# Minibinder design against a Bacteroidota/Chlorobiota transcriptional regulator

The starting design is a 66-residue minibinder with three helices, set against a largely helical face of a transcriptional regulator from the Bacteroidota/Chlorobiota group.

Target sequence: MITRRDVFQAIADPTRREIIHLLSRRSHNLSGVVDQFRVSRPAIAKHLRILAECGLVEVREEGREKFFHARLEGLREVADWTEQYKAFWTRKLDALGEYLEQSASRSKKSKTVRSKTKKKKT

Starting design: QMSEELRESIKSLLMRYLRRKYGFDDDYYDVMSEAIDDFLDELDETLSEEELYSLNFFVWEQVKRQ

Predicted starting complex, target first:
């Protein structure tokens, strides 16, 4: 059945996002992934299992080792679904950014009046 | 309603996004944190968890593309 929620939950974890990034550049065996993180080997193995179960990672046996490959088609499917929200989120994030720019400008003007009144000459 | 894990993820990603796009630095952390909390509180009142997951994915895509 649909796994969109499973993919969303899988990528809500920052370590799993970094694992996907790592594997998108090239495949690694378990030790190769573990070496990149300050997380225990069992924890990395669990992350990889979660990613494999939701279809974001493919496990291939190459000789006596298992190699992990990014399978980004699951992300593409979620991205296609979220495309309908792209304009909405863009507007919301732009409004947030503009609000913060105005707040920073007001704070800067207030500090300038108090601490840097001598500096205005040009 | 937004889980604690999802909220932390979106907030972390929004911090990275805002710093990169608008040049805000660590001096504005408290201002950004408060604005993001208000933003997420409003969205949590009006949107489903799945729609909030879509925000998480959208911001991650923006940060990832750099």
């Amino acid at each position: 059945m649909i796994t969109r929620r499973d993919v969303f939950q899988a990528i809500a974890d920052p370590t799993r996002r970094e694992i996907i990034h790592l594997l998108s550049r090239r495949s690694h065996n378990l030790s190769g992934v573990v070496d990149q993180f300050r997380v225990s080997r069992p924890a990395i193995a669990k992350h990889l299992r979660i990613l494999a179960e939701c279809g974001l990672v493919e496990v291939r046996e190459e000789g006596r080792e298992k190699f992990f490959h990014a399978r980004l088609e699951g992300l593409r499917e979620v991205a296609d679904w979220t495309e309908q929200y792209k304009a909405f989120w863009t507007r919301k994030l732009d409004a947030l950014g503009e609000y913060l720019e105005q707040s920073a400008s007001r704070s800067k003007k207030s500090k300038t009046v108090r601490s840097k009144t001598k500096k205005k000459k040009t | 309603q937004m889980s604690e894990e999802l909220r932390e993820s979106i907030k972390s990603l929004l911090m990275r996004y805002l710093r990169r796009k608008y040049g805000f630095d660590d001096d504005y952390y408290d201002v950004m944190s408060e604005a993001i909390d208000d933003f997420l509180d409003e969205l949590d009142e009006t949107l489903s968890e799945e729609e909030l997951y879509s925000l998480n994915f959208f911001v991650w895509e923006q940060v990832k593309r750099q």

Binder helix 3 lies across target F8, I11 and the stretch from L75 to L93. Helix 2 follows the target from W89 to A104, while helix 1 reaches both A12–R17 and L93–E101.

All structures and outcomes here come from computation, not from measurement. Each round changes the reference, meaning the best design so far, and is compared with it.

## Round 1: Y22D and F57L

Binder Y22 rests on target G97 and E101, and binder F57 sits among target F8, I11, V78, A79 and T82. The predicted call on the pair is much worse.

The model cannot place this variant reliably. Two aromatic rings are lost and an acid is introduced where the reference meets target E101, so either change could be responsible.

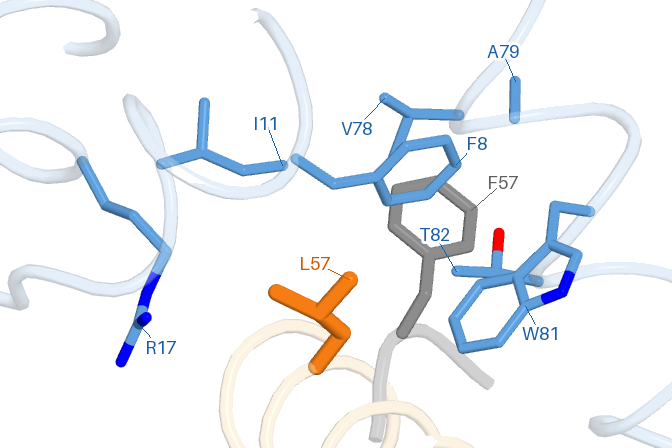
F57L with target F8, I11, V78, A79 and T82, showing the old side chain in gray, the new one in orange and the target's residues in blue. These views use one predicted model apiece and draw its polar contacts as dashes; the description keeps to bonds found in a majority of the models.

## Round 2: L55I and N56R

Binder L55 leans on target W89, while binder N56 only grazes target I11, A12 and R17. Per the model, binding moves sharply downward.

No dependable complex emerges. Arginine may be repelled by target R17, and the β-branched isoleucine may fit the helix less well than leucine.

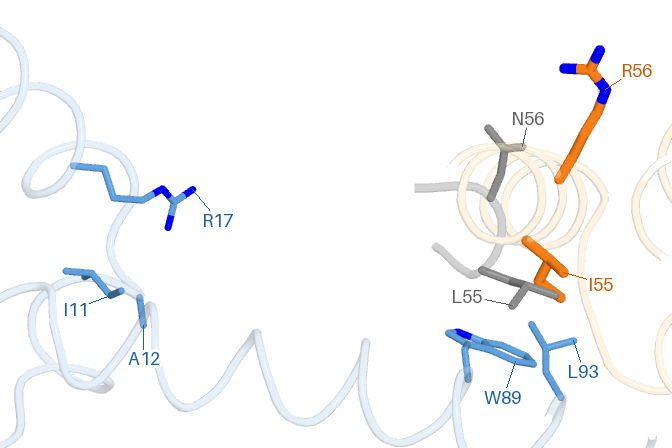
L55I and N56R with target I11, A12, R17 and W89.

## Round 3: E5K and L55W

Binder E5 lies near the like-charged target D13, and binder L55 contacts target W89. Once both changes are made, the predicted interaction is severely undermined.

The binding mode becomes uncertain. Lysine should relieve the repulsion, which makes crowding by tryptophan the likelier, though unproven, cause.

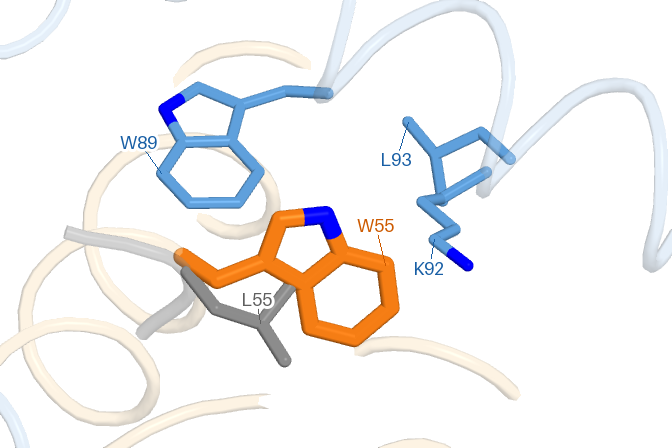
L55W with target W89, K92 and L93.

## Round 4: L18Y and Y28D

Binder L18 touches target L100, and binder Y28 touches target A104. The variant is predicted to keep about the same affinity.

The new Y18 hydrogen-bonds to the backbone of target L93 and covers L96, G97 and L100, whereas binder D28 scarcely reaches target A104. A gain and a loss may cancel, or both may matter little. The starting design remains the reference.

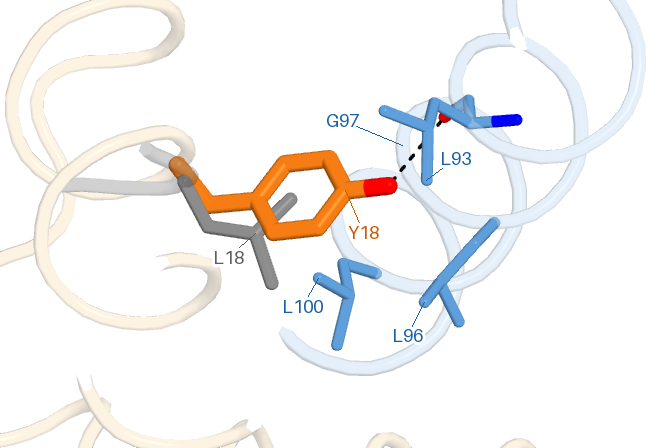
L18Y with target L93, L96, G97 and L100.

## Round 5: V31E and A35I

Binder V31 hardly reaches target L100, and binder A35 sits against target Y99 and L100. The variant is predicted to bind the target far better.

The new E31 hydrogen-bonds to target S103 and S107, and binder Y28 also gains a bond to S103. Binder I35 keeps the alanine's partners but probably buries more of their hydrophobic surface. The gain belongs to the pair, and both changes enter the reference.

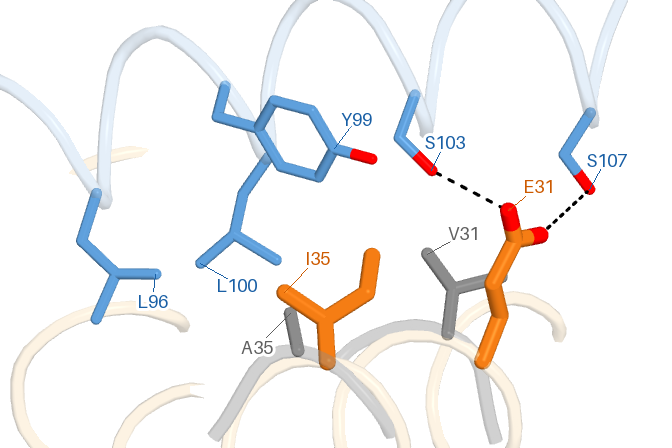
V31E and A35I with target Y99, L100, S103 and S107.

## Round 6: L18Y and S54F

Binder L18 now contacts target L96. Binder S54 lies against target T82 and Y85 and hydrogen-bonds to W89. Changing both greatly weakens predicted binding.

Binder Y18 makes the same contacts as in round 4. Binder F54 meets target F8, T82, Y85 and W89 but cannot form the hydrogen bond. Since L18Y was tolerated in that earlier pairing, the lost hydroxyl or added bulk at 54 is the stronger suspect.

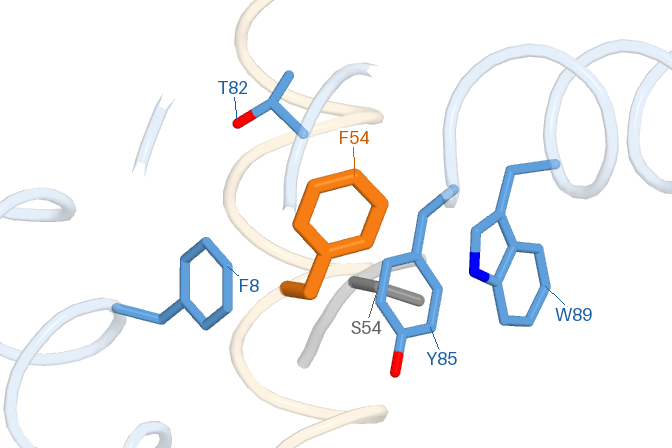
S54F with target F8, T82, Y85 and W89.

## Round 7: F24L and I35A

Binder F24, in a loop, covers target L100, E101 and A104, and binder I35 covers target Y99 and L100. The model's call is worse.

Binder L24 makes only glancing contact, while A35 keeps the same partners with a smaller side chain. Binder Y28 also loses its hold on target L100. Thinner hydrophobic cover around that leucine probably explains the decline.

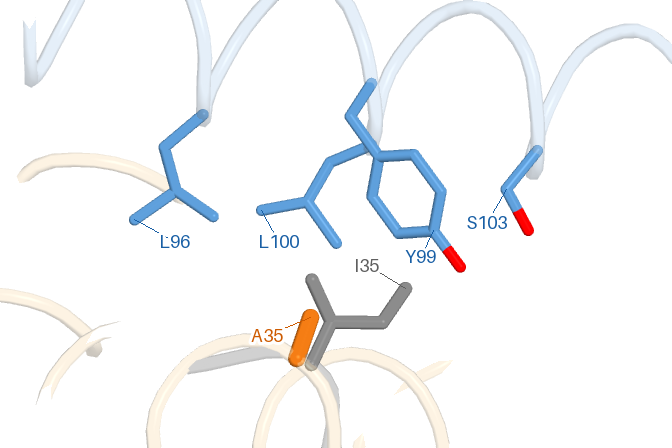
I35A with target L96, Y99, L100 and S103.

## Round 8: F57L and F58Y

Binder F57 nestles against target I11, V78, A79 and T82, and binder F58 against target K86, W89, T90 and L93. Relative to the reference, modelled binding drops steeply.

Binder L57 trades target A79 for W81, and binder Y58 hydrogen-bonds to target T90. Nearby, binder W60 loses target L75. The new bond does not rescue the variant, perhaps because leucine fills the ring's space poorly.

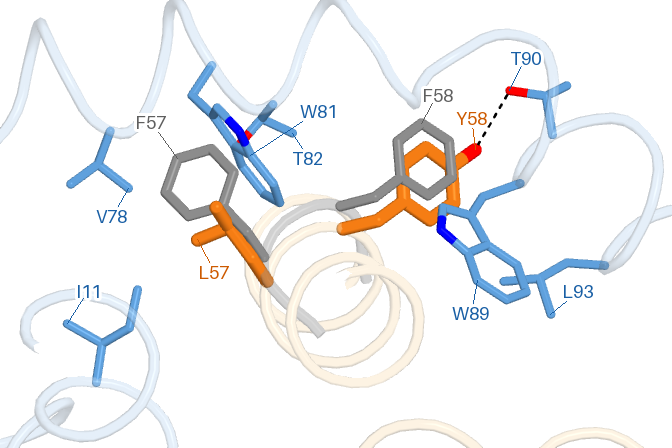
F57L and F58Y with target I11, V78, W81, T82, W89, T90 and L93.

## Round 9: F57V and R65Q

Binder F57 occupies its hydrophobic pocket, and binder R65 lies near the like-charged target K86. With these changes, the computed interaction is badly undermined.

Binder V57 touches target F8, V78 and T82 but misses I11 and A79, and binder Q65 has no lasting partner. Removing a repulsion should do little harm, which points to an underfilled pocket at 57.

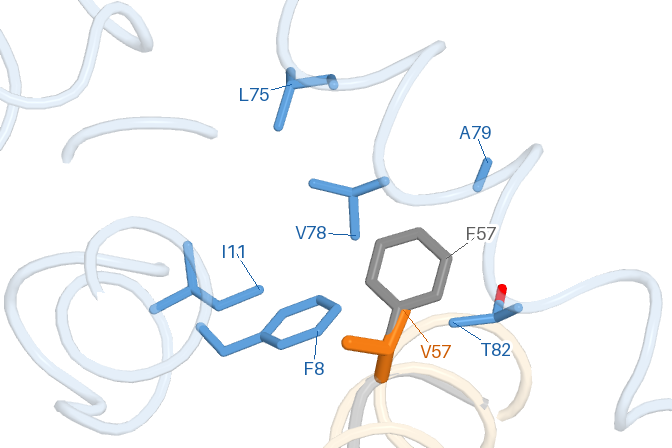
F57V with target F8, I11, V78, A79 and T82.

## Round 10: E31V and M32Q

Binder E31 hydrogen-bonds to target S103 and S107, and binder M32 rests on target L100. The variant loses affinity in the prediction.

Valine cannot bond to the serines and only brushes them. Glutamine still reaches target L100 but is a more polar partner for it. Either effect could contribute.

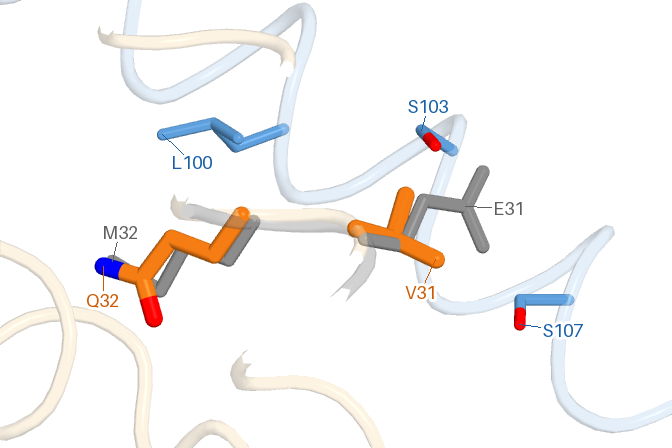
E31V and M32Q with target L100, S103 and S107.

## Round 11: E5I and D27E

Binder E5, though close to target D13, forms a salt bridge with target R16 in this reference. Binder D27 has only slight contact with target K111. The variant is expected to bind worse.

Binder I5 just grazes target A12, and binder E27 stays marginal. The lost salt bridge may outweigh any relief from repulsion.

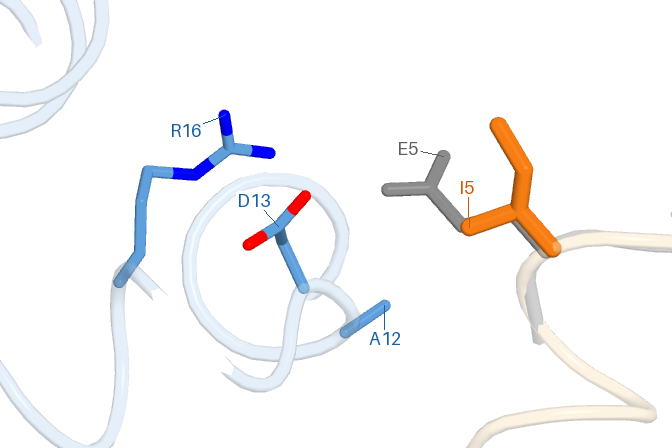
E5I with target A12, D13 and R16.

## Round 12: L13F and Y17R

Binder L13 lies along target R17, and binder Y17 is at the fringe of target L93. The two changes strongly weaken predicted binding.

The model finds no trustworthy arrangement, so contacts cannot explain the result. Added bulk at 13 or charge at 17 might disturb the binder's own helix packing.

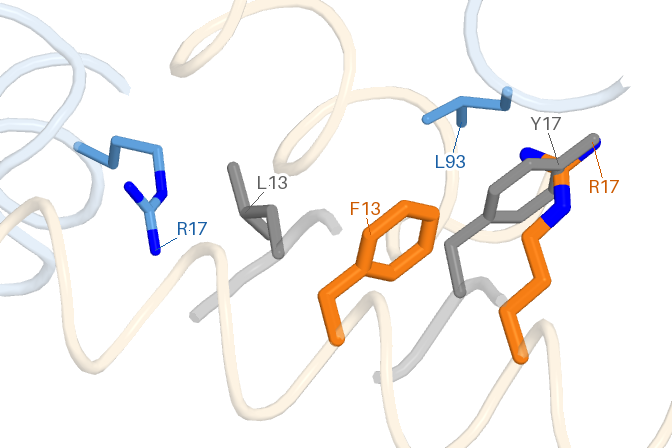
L13F and Y17R with target R17 and L93.

## Round 13: Y28F and F57M

Binder Y28 contacts target L100, S103 and A104, hydrogen-bonding to S103 and the L100 backbone. Binder F57 contacts target I11, V78, A79 and T82. The predicted call is much worse.

Binder F28 keeps the packing without the bonds, and binder E31 also loses its bond to target S103. Binder M57 reaches target F8 but gives up A79. Like leucine and valine, methionine may be a poor substitute for a flat, rigid ring, though the lost bonds could also count.

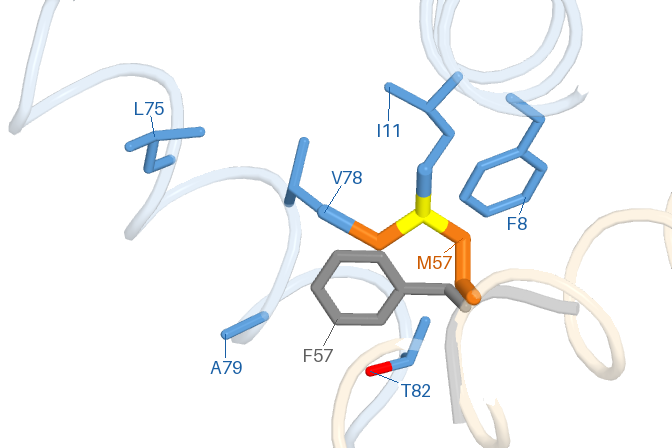
F57M with target F8, I11, V78, A79 and T82.

## Round 14: Y28L and S54A

Binder Y28 bonds to target L100 and S103, and binder S54 to target W89. Per the model, binding moves far downward.

Binder L28 retains only target A104. Binder A54 contacts target F8 and W81 instead of T82, Y85 and W89, and binder L43 also loses W89. As with S54F, the bond to that tryptophan is gone, suggesting that the hydroxyl matters, although the ring at 28 is lost too.

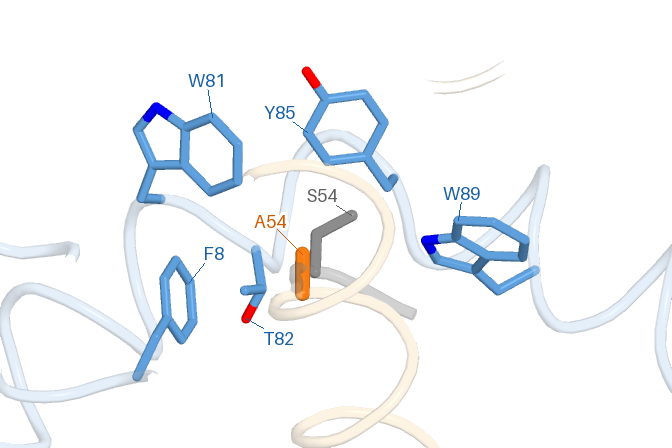
S54A with target F8, W81, T82, Y85 and W89.

## Round 15: M32L and N56L

Binder M32 contacts target L100, and binder N56 sits just at the edge of target I11, A12 and R17. Once both changes are made, the predicted interaction is strengthened.

Binder L32 keeps the same partner. Binder L56 settles onto target I11 and A12, and binder W60 gains target I20. This extra hydrophobic burial plausibly outweighs the polar links lost from binder E5 and S9 to target R16 and R17. Both changes join the reference.

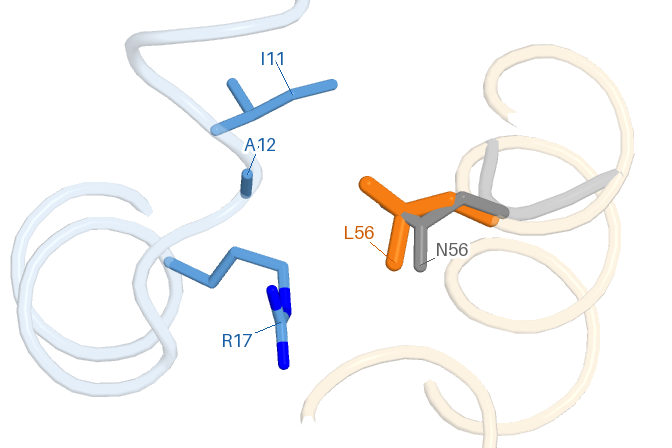
N56L with target I11, A12 and R17.

## Round 16: Y28F and L32M

Binder Y28 packs against and bonds to target L100 and S103, and binder L32 touches target L100. The variant keeps roughly its predicted affinity, and the reference stands.

Binder F28 and M32 retain the packing, while the bonds from position 28 disappear and binder D25 gains a salt bridge with target K108. Barring compensation, this points to F57M as the main cause in round 13 and N56L in round 15.

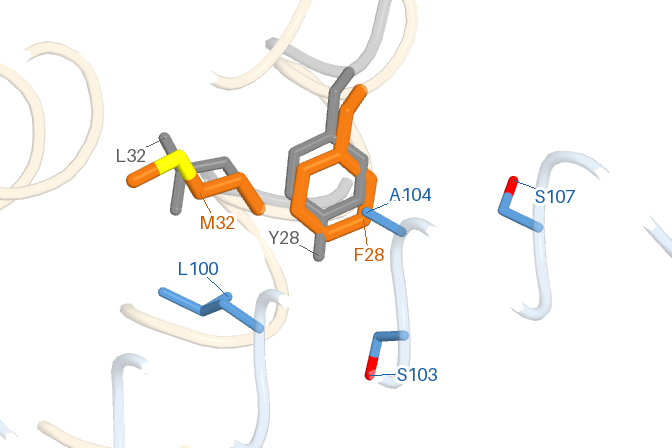
Y28F and L32M with target L100, S103, A104 and S107.

## What the target wants

The best design is the round 15 variant, carrying V31E, M32L, A35I and N56L. It has a confidently modelled interface and is predicted to bind far better than the start.

Final design: QMSEELRESIKSLLMRYLRRKYGFDDDYYDELSEIIDDFLDELDETLSEEELYSLLFFVWEQVKRQ

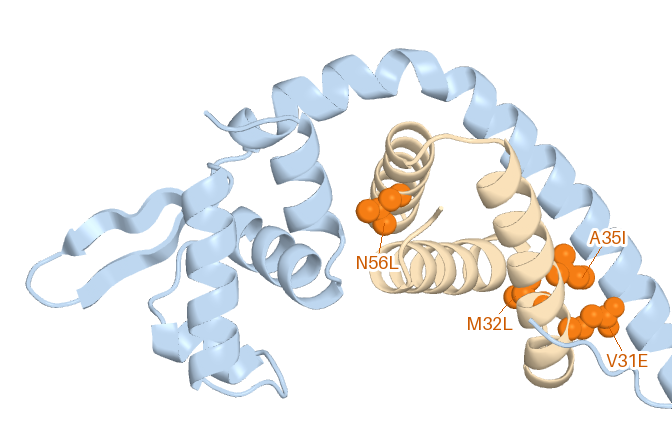
The final complex, with the target in pale blue, the binder in pale orange and the side chains that differ from the start as orange spheres.

Because changes came in pairs, preferences at single positions are inferences. On binder helix 3, the predictions favor phenylalanine at 57 against target V78, A79 and T82, serine at 54 bonded to target W89, and leucine at 56 on target I11 and A12. Binder L55, F58 and the untested W60 complete this surface.

Around target L100, they favor hydrophobic cover from binder F24, I35, leucine or methionine at 32, and an aromatic ring at 28, whose hydroxyl appears optional. Glutamate at 31 suits the polar edge at target S103.

The predictions argue against aliphatic replacements at binder 57, losing the serine at 54, isoleucine or tryptophan at 55, arginine at 56, the L13F and Y17R pair, and smaller or more polar side chains over target L100.